Computational redesign of a nanobody against a DUF1488 domain-containing protein from Paraburkholderia

The target is a DUF1488 domain-containing protein from Paraburkholderia, treated here as a single chain of 88 residues that may be only one domain of the full protein. The binder is a nanobody of 119 residues, a single antibody domain that reaches its target mainly through three variable loops, CDR1, CDR2 and CDR3. Residues in both chains are numbered sequentially along the sequences shown, not by an antibody scheme.

Target sequence: MLINFPSGPAFWTTNRTIAFAAFVDGVEVICELSLEAIEEHFGASRSRRDSMIAAFDRHRSRIEAVAQRVIPQRLAAGRCPLFSRDFY

Starting nanobody sequence: QVQLQESGGGLVQAGGSLRLSCAASGTNFSFPIMGWYRQAPGKQREWVAGILNSGDTEYADFVKGRFTISRDNAKNTVFLQMNSLKPEDTAVYYCNRVGATDDDPDTPWGKGTQVTVSS

Predicted structure:
Amino acid sequence: MLINFPSGPAFWTTNRTIAFAAFVDGVEVICELSLEAIEEHFGASRSRRDSMIAAFDRHRSRIEAVAQRVIPQRLAAGRCPLFSRDFY
Amino acid sequence: QVQLQESGGGLVQAGGSLRLSCAASGTNFSFPIMGWYRQAPGKQREWVAGILNSGDTEYADFVKGRFTISRDNAKNTVFLQMNSLKPEDTAVYYCNRVGATDDDPDTPWGKGTQVTVSS
Repeated sequence: MLINFPSGPAFWTTNRTIAFAAFVDGVEVICELSLEAIEEHFGASRSRRDSMIAAFDRHRSRIEAVAQRVIPQRLAAGRCPLFSRDFY
Repeated sequence: QVQLQESGGGLVQAGGSLRLSCAASGTNFSFPIMGWYRQAPGKQREWVAGILNSGDTEYADFVKGRFTISRDNAKNTVFLQMNSLKPEDTAVYYCNRVGATDDDPDTPWGKGTQVTVSS
């Protein structure tokens, strides 16, 4: 399973997540990181959209490394959710 | 391979509005994340706005509050409503998926649509 992460925008979603793209064996999938995880591990307030996006951008490489570990076990229907527990 | 065709550009005075369309055709395709990009002469192509298949959107800071991206998944069409246009918005506008390369074999860049904003 080959996983890579294009550069590109992060999206604050109506699911209370930050969404970003990954490619799994050349197929685009959506990773969704909970706002709770960002708040707990990256020091951002989930009431402030700009704060959440900035925190995601500052820690993107670590978030992507976690996503790379989790995708093989959790990817379903083109989506991979990430939670606070994935960062311990 | 997917063909992307941009339309809706033109010449407009500063403060004016334009609505761009991007039609996708070709073999079966569905992209979770679509975007609009622009390129002014002598500059690199830059991301303008993006939209998930869920309808969630994001915008570059330089267009925030002035542009609105939308999509019609049933028609494989993406739109960009551009309001309060400024001369610095003058560029060729393109649509494509996230991660498309300059010579992308799956989603080649279209010809784009020229937007010219006069002062």

The site on the target is largely a face of β-strands bordered by loops. Its strands supply the hydrophobic residues F11, W12, A19, A21, F23, V27, V29 and I30, along with T13, E28, E32 and R79. The loops add P6, G8, P9, A10, T14, N15 and G26, and a helix contributes R49. It is therefore a greasy, partly aromatic surface with a few charges, acidic at E28 and E32 and basic at R49 and R79.

In the starting model, the binder's P32 and I33 in CDR1 lie against the target's E28 and I30, and I33 also covers F11 and A21. From CDR2, L52 sits on F11, while D56 rests on T13 and its side chain hydrogen-bonds to the backbone of T14. E58, also in CDR2, touches F11, hydrogen-bonds to the backbone of W12 and forms a salt bridge with R49. Two framework residues lie at the edge: W47 against P9, and K64 near R49, which carries the same charge. Structures and rankings alike are calculated here; no binding has been measured. Each variant below is compared with the running best, which at first is the starting design.

The first variant carries G50->V + D56->S, both in CDR2. It ranks far worse, and the running best is unchanged. G50 only grazes F11, whereas D56 holds T13 and the backbone of T14. With both mutations in place the model finds no dependable placement for the nanobody, so no new contacts can be read. Serine is still polar but lacks aspartate's charge, which may be part of the loss, though the added bulk of V50 could equally contribute.

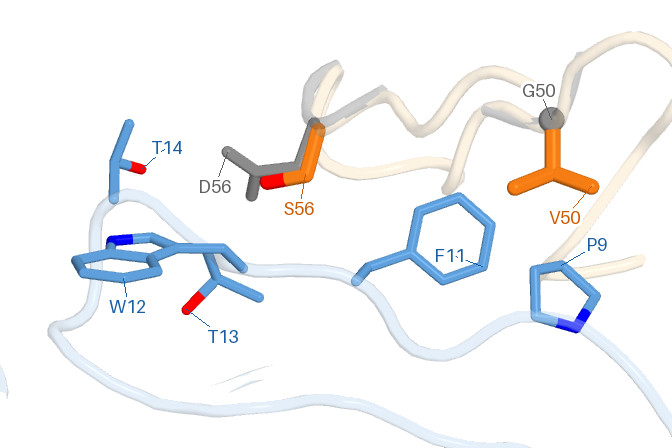
Close-up of G50->V + D56->S laid onto the earlier design's pose, with the old side chains in gray, the new ones in orange and target residues including F11, T13 and T14 in blue. In every panel, a dashed line is a polar contact in that particular model; some don't hold up in repeat predictions, and the text doesn't count them.

Next, I51->F + S54->V, again in CDR2, ranks far worse and is not kept. I51 has only a marginal contact with F11, and S54 has no lasting contact with the target at all. The predicted placement is nonetheless lost. The earlier contacts do not explain so large a drop; the extra size of phenylalanine within the loop is one possible cause.

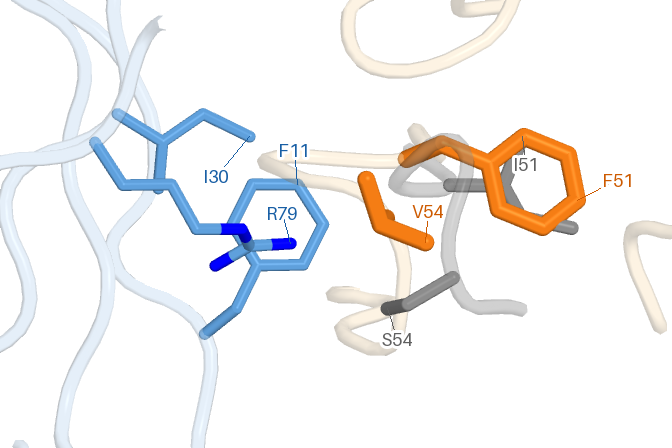
Close-up of I51->F + S54->V laid onto the earlier design's pose, with the target's F11, I30 and R79.

P32->L + E58->Q joins a CDR1 mutation to one in CDR2, and ranks about the same as the running best, which stays in place. L32 keeps its packing against E28 and I30, and its backbone gains a hydrogen bond to E28, as does the backbone of I33. Q58 still touches F11 but is neutral, so the salt bridge with R49 disappears; its side chain now hydrogen-bonds to the backbone of A10 instead of W12. The gains and losses seem roughly to cancel.

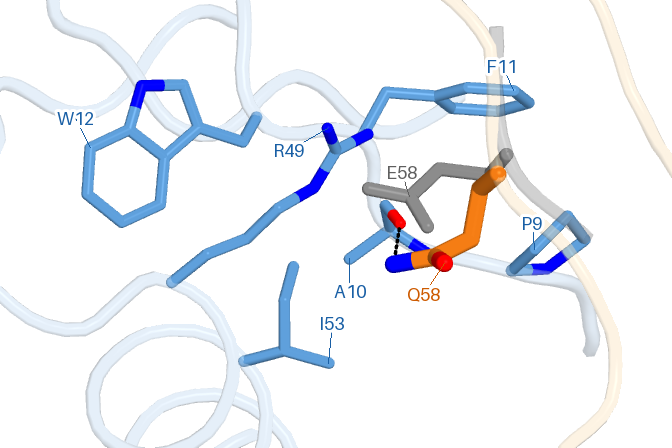
Close-up of E58->Q, with target residues including A10, F11, W12 and R49.

In the variant F31->Y + E58->Y, two tyrosines enter, one in CDR1 and one in CDR2. It ranks far worse, leaving the running best as it was. F31 has only a slight contact with E28, while E58 has its packing, hydrogen bond and salt bridge to lose. The model no longer places the binder reliably. Tyrosine at 58 is both uncharged and much bulkier than glutamate, and its size may be hard to fit beside F11.

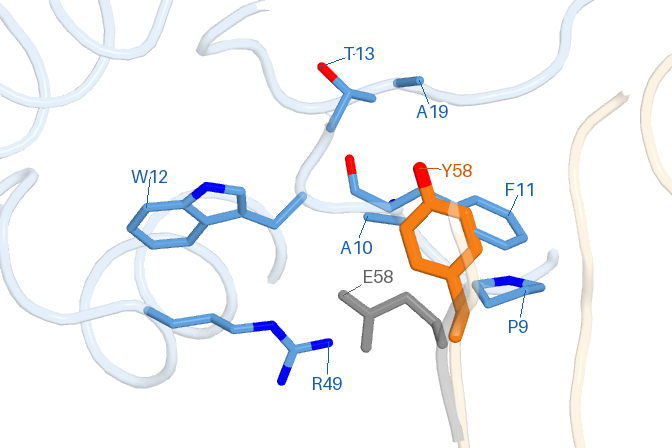
Close-up of E58->Y laid onto the earlier design's pose, with target residues including F11, W12 and R49.

D56->Q + E58->L changes two CDR2 residues that both contact the target directly. This variant also ranks far worse and is dropped. Before the change, D56 is bound to T13 and T14, and E58 to F11, W12 and R49. Afterwards no trustworthy arrangement emerges. Both acids are gone, which plausibly weakens the polar side of the interface, but the pair does not show which loss matters more.

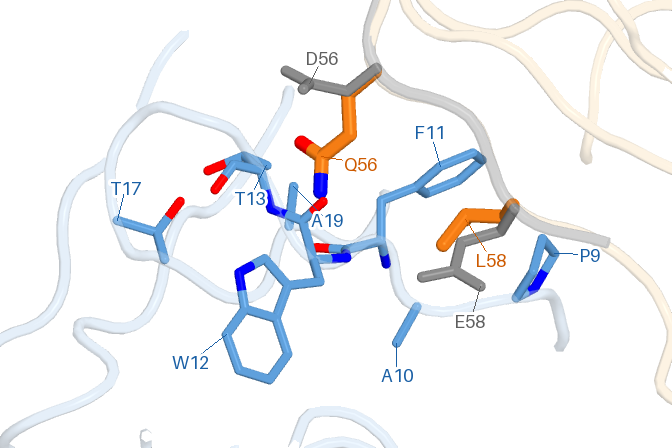
Close-up of D56->Q + E58->L laid onto the earlier design's pose, with target residues including F11, W12 and T13.

With G50->P + L52->M, the predicted ranking is worse, though not by the widest margin, and the running best stands. Here the binder keeps its place. P50 now packs on P9 and F11, and M52 spreads from F11 to A19 and I30, so hydrophobic contact actually grows. In exchange, the unmutated E58 loses its hydrogen bond to the backbone of W12. That loss may offset the added packing, but the contacts alone do not settle the matter.

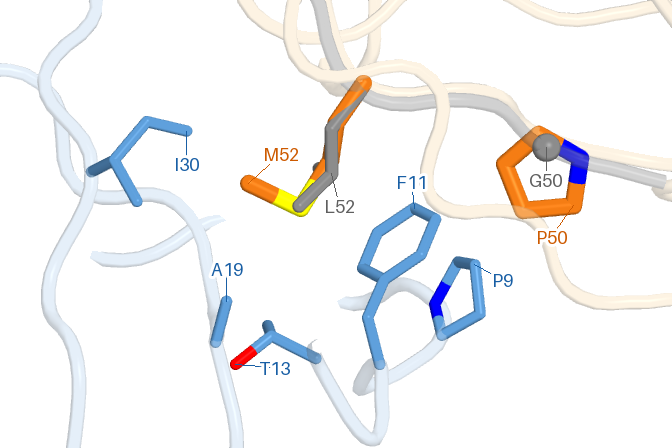
Close-up of G50->P + L52->M, with target residues including P9, F11, A19 and I30.

D56->L + G99->A pairs CDR2 with CDR3. The variant ranks far worse and is set aside. D56 is the residue engaged with T13 and the backbone of T14; G99 merely brushes P6 and F23. No firm placement survives the change. Leucine cannot form the side-chain hydrogen bond that aspartate makes, a likely handicap next to T14, although the part played by A99 remains unknown.

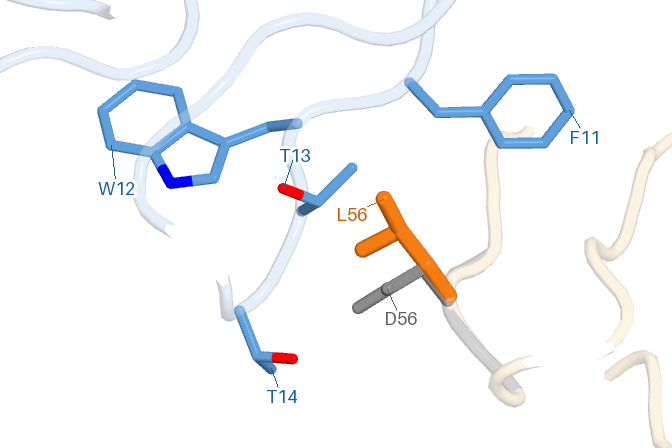
Close-up of D56->L laid onto the earlier design's pose, with the target's F11, W12, T13 and T14.

I33->H + D56->T ranks far worse, so the running best does not change. I33 sits in the hydrophobic patch made by F11, A21 and I30, beside E28, while D56 keeps its contacts with T13 and T14. After the mutations the modelled complex has no reliable geometry. Histidine is more polar than isoleucine and probably suits that patch less well; threonine, for its part, removes the charge at 56.

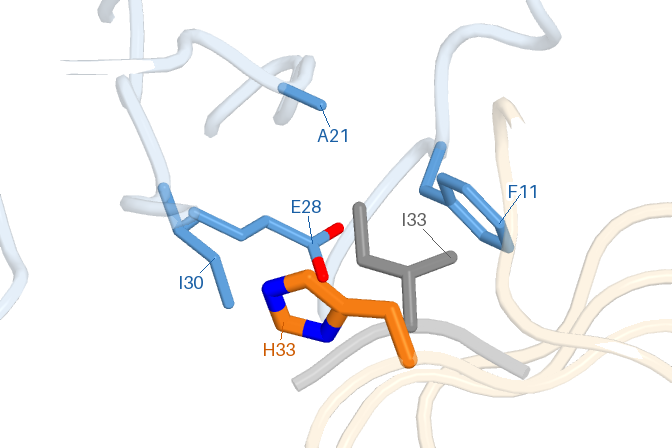
Close-up of I33->H laid onto the earlier design's pose, with the target's F11, A21, E28 and I30.

The variant S54->N + E58->A, within CDR2, ranks better and becomes the new running best. N54 now lightly touches T14 and N15, where S54 had no steady partner. A58 retains contact with F11 but gives up both the hydrogen bond to W12 and the salt bridge with R49. Meanwhile D56 adds packing and a side-chain hydrogen bond to T14. A small, uncharged residue may sit more easily against F11, but the two mutations are not separated.

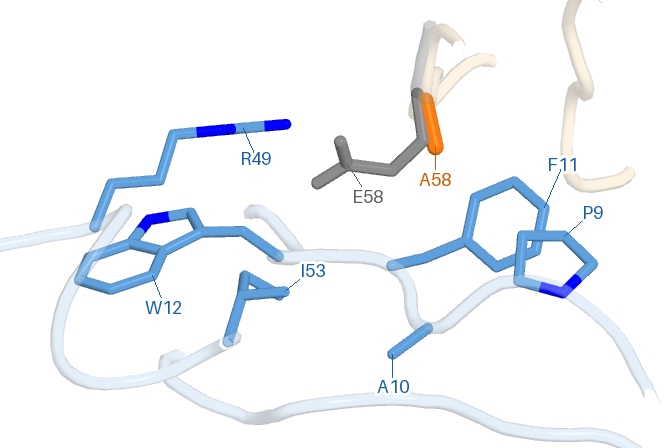
Close-up of E58->A, with target residues including A10, F11, W12 and R49.

D56->E + R97->D is built on that design, with one mutation in CDR2 and one in CDR3. It ranks far worse and is not carried forward. D56 now holds T13 and T14, and R97 packs on F23. Neither set of contacts can be followed, because the predicted placement breaks down. Glutamate keeps the negative charge but is longer, so length may matter at 56; at 97 the charge is reversed and the side chain shortened.

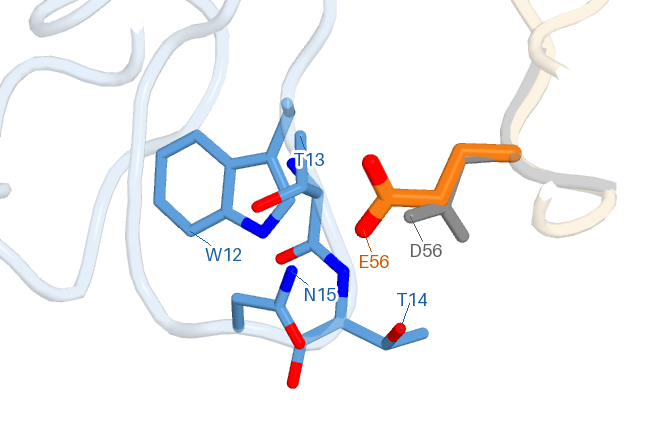
Close-up of D56->E laid onto the earlier design's pose, with the target's W12, T13, T14 and N15.

P32->S + D104->S touches CDR1 and CDR3, and ranks worse than the running best, which is retained. S32 forms hydrogen bonds to E28 through both its backbone and its side chain, and still packs on I30, but I33 loses its packing on E28. Residue 104 has no steady target contact before or after. Serine offers less hydrophobic surface than proline, which may outweigh the new hydrogen bonds.

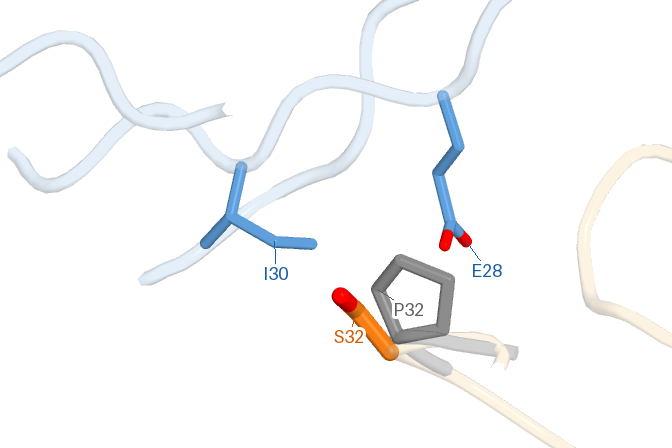
Close-up of P32->S, with the target's E28 and I30.

F29->Y + N54->Q alters CDR1 and CDR2 together. This variant ranks better and replaces the running best. Y29 comes into light contact with V27 and E28, where F29 had no steady partner. Q54 exchanges its predecessor's faint touch on T14 and N15 for a hydrogen bond to R79. D56 loses the additional contacts with T14 that it had recently gained, though it keeps its hydrogen bond to the T14 backbone. The longer polar side chain at 54 plausibly helps by reaching R79, but Y29 may share the credit.

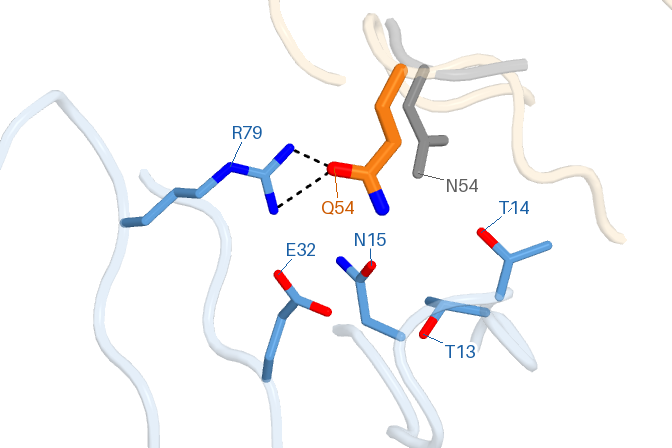
Close-up of N54->Q, with target residues including T14, N15 and R79.

G50->Q + T57->E puts two larger polar side chains into CDR2, and ranks far worse; the running best holds. Both G50 and T57 make only slight contact with F11 beforehand, and the model then fails to place the binder with any assurance. Putting polar groups, one of them charged, near an aromatic residue is a plausible drawback, as is the lost compactness at 50.

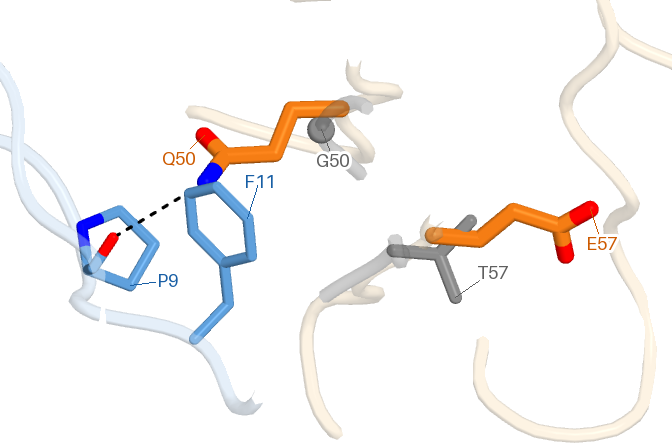
Close-up of G50->Q + T57->E, with the target's P9 and F11.

A58->Y + R97->K ranks far worse and is rejected. A58 packs on F11, while R97 packs on F23 and E28 and forms a salt bridge with E28. No dependable pose remains. Lysine keeps the positive charge, so charge alone would not account for a problem at 97; at 58, the return of a bulky aromatic side chain is a possible source of trouble.

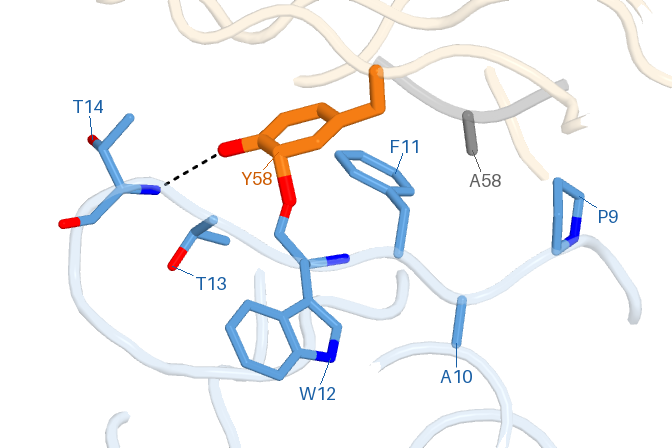
Close-up of A58->Y, with target residues including P9, F11, W12 and T13.

G50->A + N53->T, two modest changes in CDR2, ranks far worse, and the running best stays. The binder is still placed, and A50 even gains packing on F11. T53, however, has no steady contact, whereas N53 hydrogen-bonds to R79, and Q54 loses its own hydrogen bond to R79 as well. The loss of both polar links to this arginine may explain part of the fall.

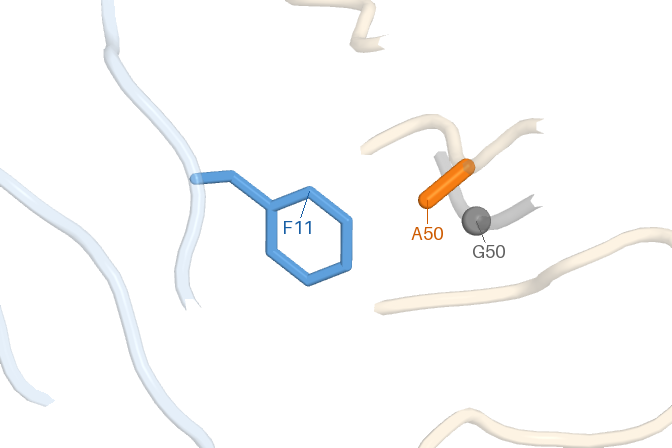
Close-up of G50->A, with the target's F11.

Y29->S + L52->N trims CDR1 and CDR2 and ranks far worse, so it is discarded. Y29 touches V27 and E28 only lightly, while L52 packs squarely on F11. The model reaches no settled placement. Asparagine is polar where leucine is hydrophobic, which makes it an unlikely partner for F11, though the smaller, less greasy S29 could also contribute.

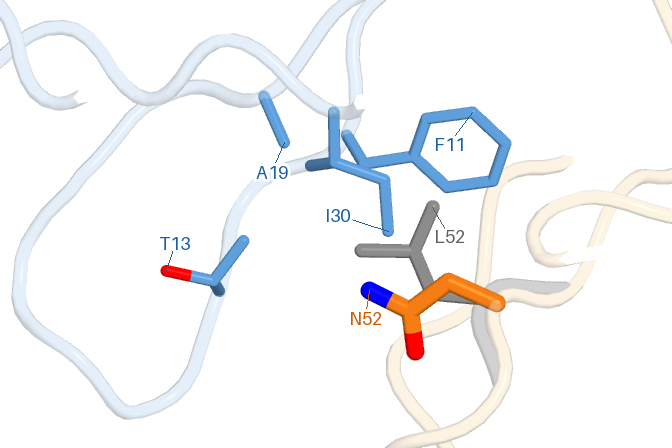
Close-up of L52->N laid onto the earlier design's pose, with the target's F11, T13, A19 and I30.

P32->H + G50->W ranks far worse and leaves the running best untouched. P32 packs on E28 and I30, and G50 just reaches F11. Once both are replaced, the binder has no reliable predicted position. Tryptophan is the largest side chain and takes the place of the smallest residue, so crowding at 50 is a reasonable suspicion, but H32 cannot be cleared.

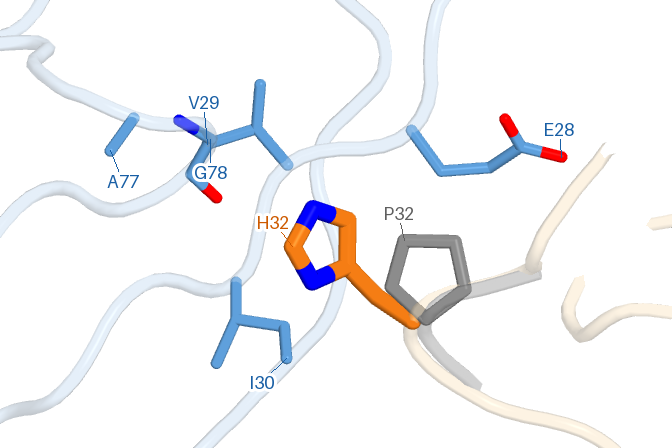
Close-up of P32->H laid onto the earlier design's pose, with target residues including E28, V29 and I30.

N53->I + T57->V makes two CDR2 positions more hydrophobic. It ranks better and is carried forward as the running best. I53 gives up the hydrogen bond of N53 to R79 for light contact with I30 and R79; V57 grazes F11 and R49, where T57 grazed F11 alone. These contacts are too slight to explain the gain fully, although nonpolar side chains do suit the neighbourhood of I30 and F11.

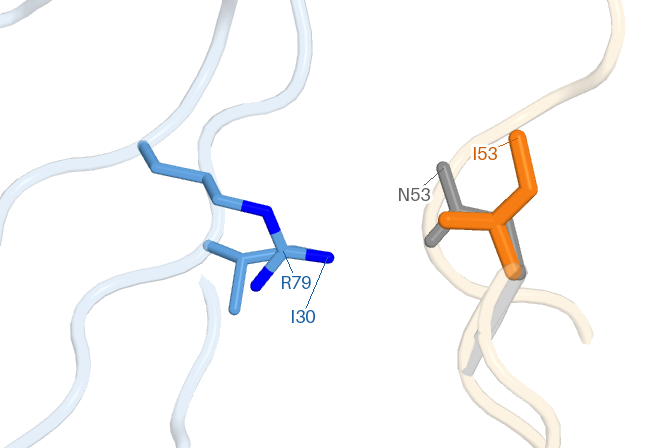
Close-up of N53->I, with the target's I30 and R79.

F31->Y + I33->L, both in CDR1, ranks far worse and is not adopted. Y31 packs more fully on E28 than F31 did, and L33 keeps the same partners as I33: F11, A21 and I30. The listed contacts therefore look no poorer, and they do not explain the drop. Leucine and isoleucine are equally greasy but differently shaped, so shape at 33 may matter.

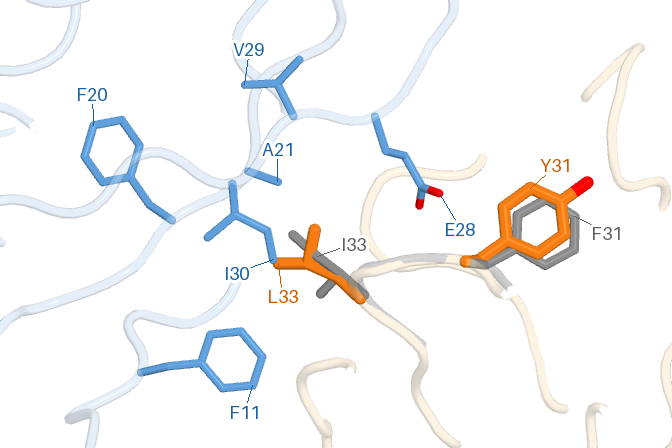
Close-up of F31->Y + I33->L, with target residues including F11, A21, E28 and I30.

The overall best is therefore the design carrying F29->Y, N53->I, S54->Q, T57->V and E58->A relative to the start, and it ranks far better than the starting design.

Final nanobody sequence: QVQLQESGGGLVQAGGSLRLSCAASGTNYSFPIMGWYRQAPGKQREWVAGILIQGDVAYADFVKGRFTISRDNAKNTVFLQMNSLKPEDTAVYYCNRVGATDDDPDTPWGKGTQVTVSS

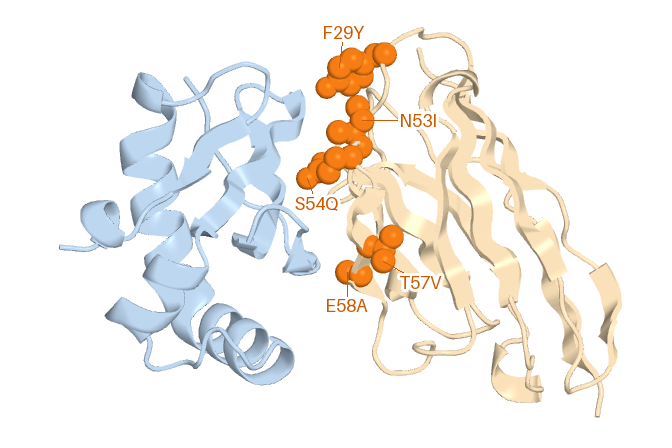
The whole final complex, with the target in pale blue, the binder in pale orange and the side chains that differ from the start shown as orange spheres.

Taken together, the predictions favor a binder that sets compact hydrophobic residues on the target's strand face and places a few polar ones precisely at its edge. In CDR1, I33 covers F11, A21 and I30, and both replacements tried there, histidine and leucine, come with large losses. P32 lies on E28 and I30; leucine is tolerated there, while serine and histidine appear only in poorer variants. In CDR2, L52 belongs on F11, and neither methionine nor asparagine accompanies an improvement.

D56 is the most consistent polar position. Serine, glutamine, leucine, threonine and glutamate all coincide with large losses, so the predictions favor aspartate itself, facing T13 and the backbone of T14. Each was tested beside another mutation, however, so the evidence is a pattern and not proof. The same caution applies to G50, where every larger residue tried ranks lower, and to R97, whose positive charge faces E28 and which neither aspartate nor lysine replaces successfully.

Other positions leave room for change. At 58, small alanine against F11 is favored, even at the cost of the salt bridge with R49, while tyrosine fails in both variants that carry it. At 54, a polar side chain long enough to reach R79 is favored, and valine is not. Isoleucine at 53 and valine at 57 improve the ranking as a pair, whereas glutamate at 57 appears in a much poorer variant. What to avoid, then, is bulk at 50, polar side chains over F11 and I30, and any substitute for the aspartate at 56.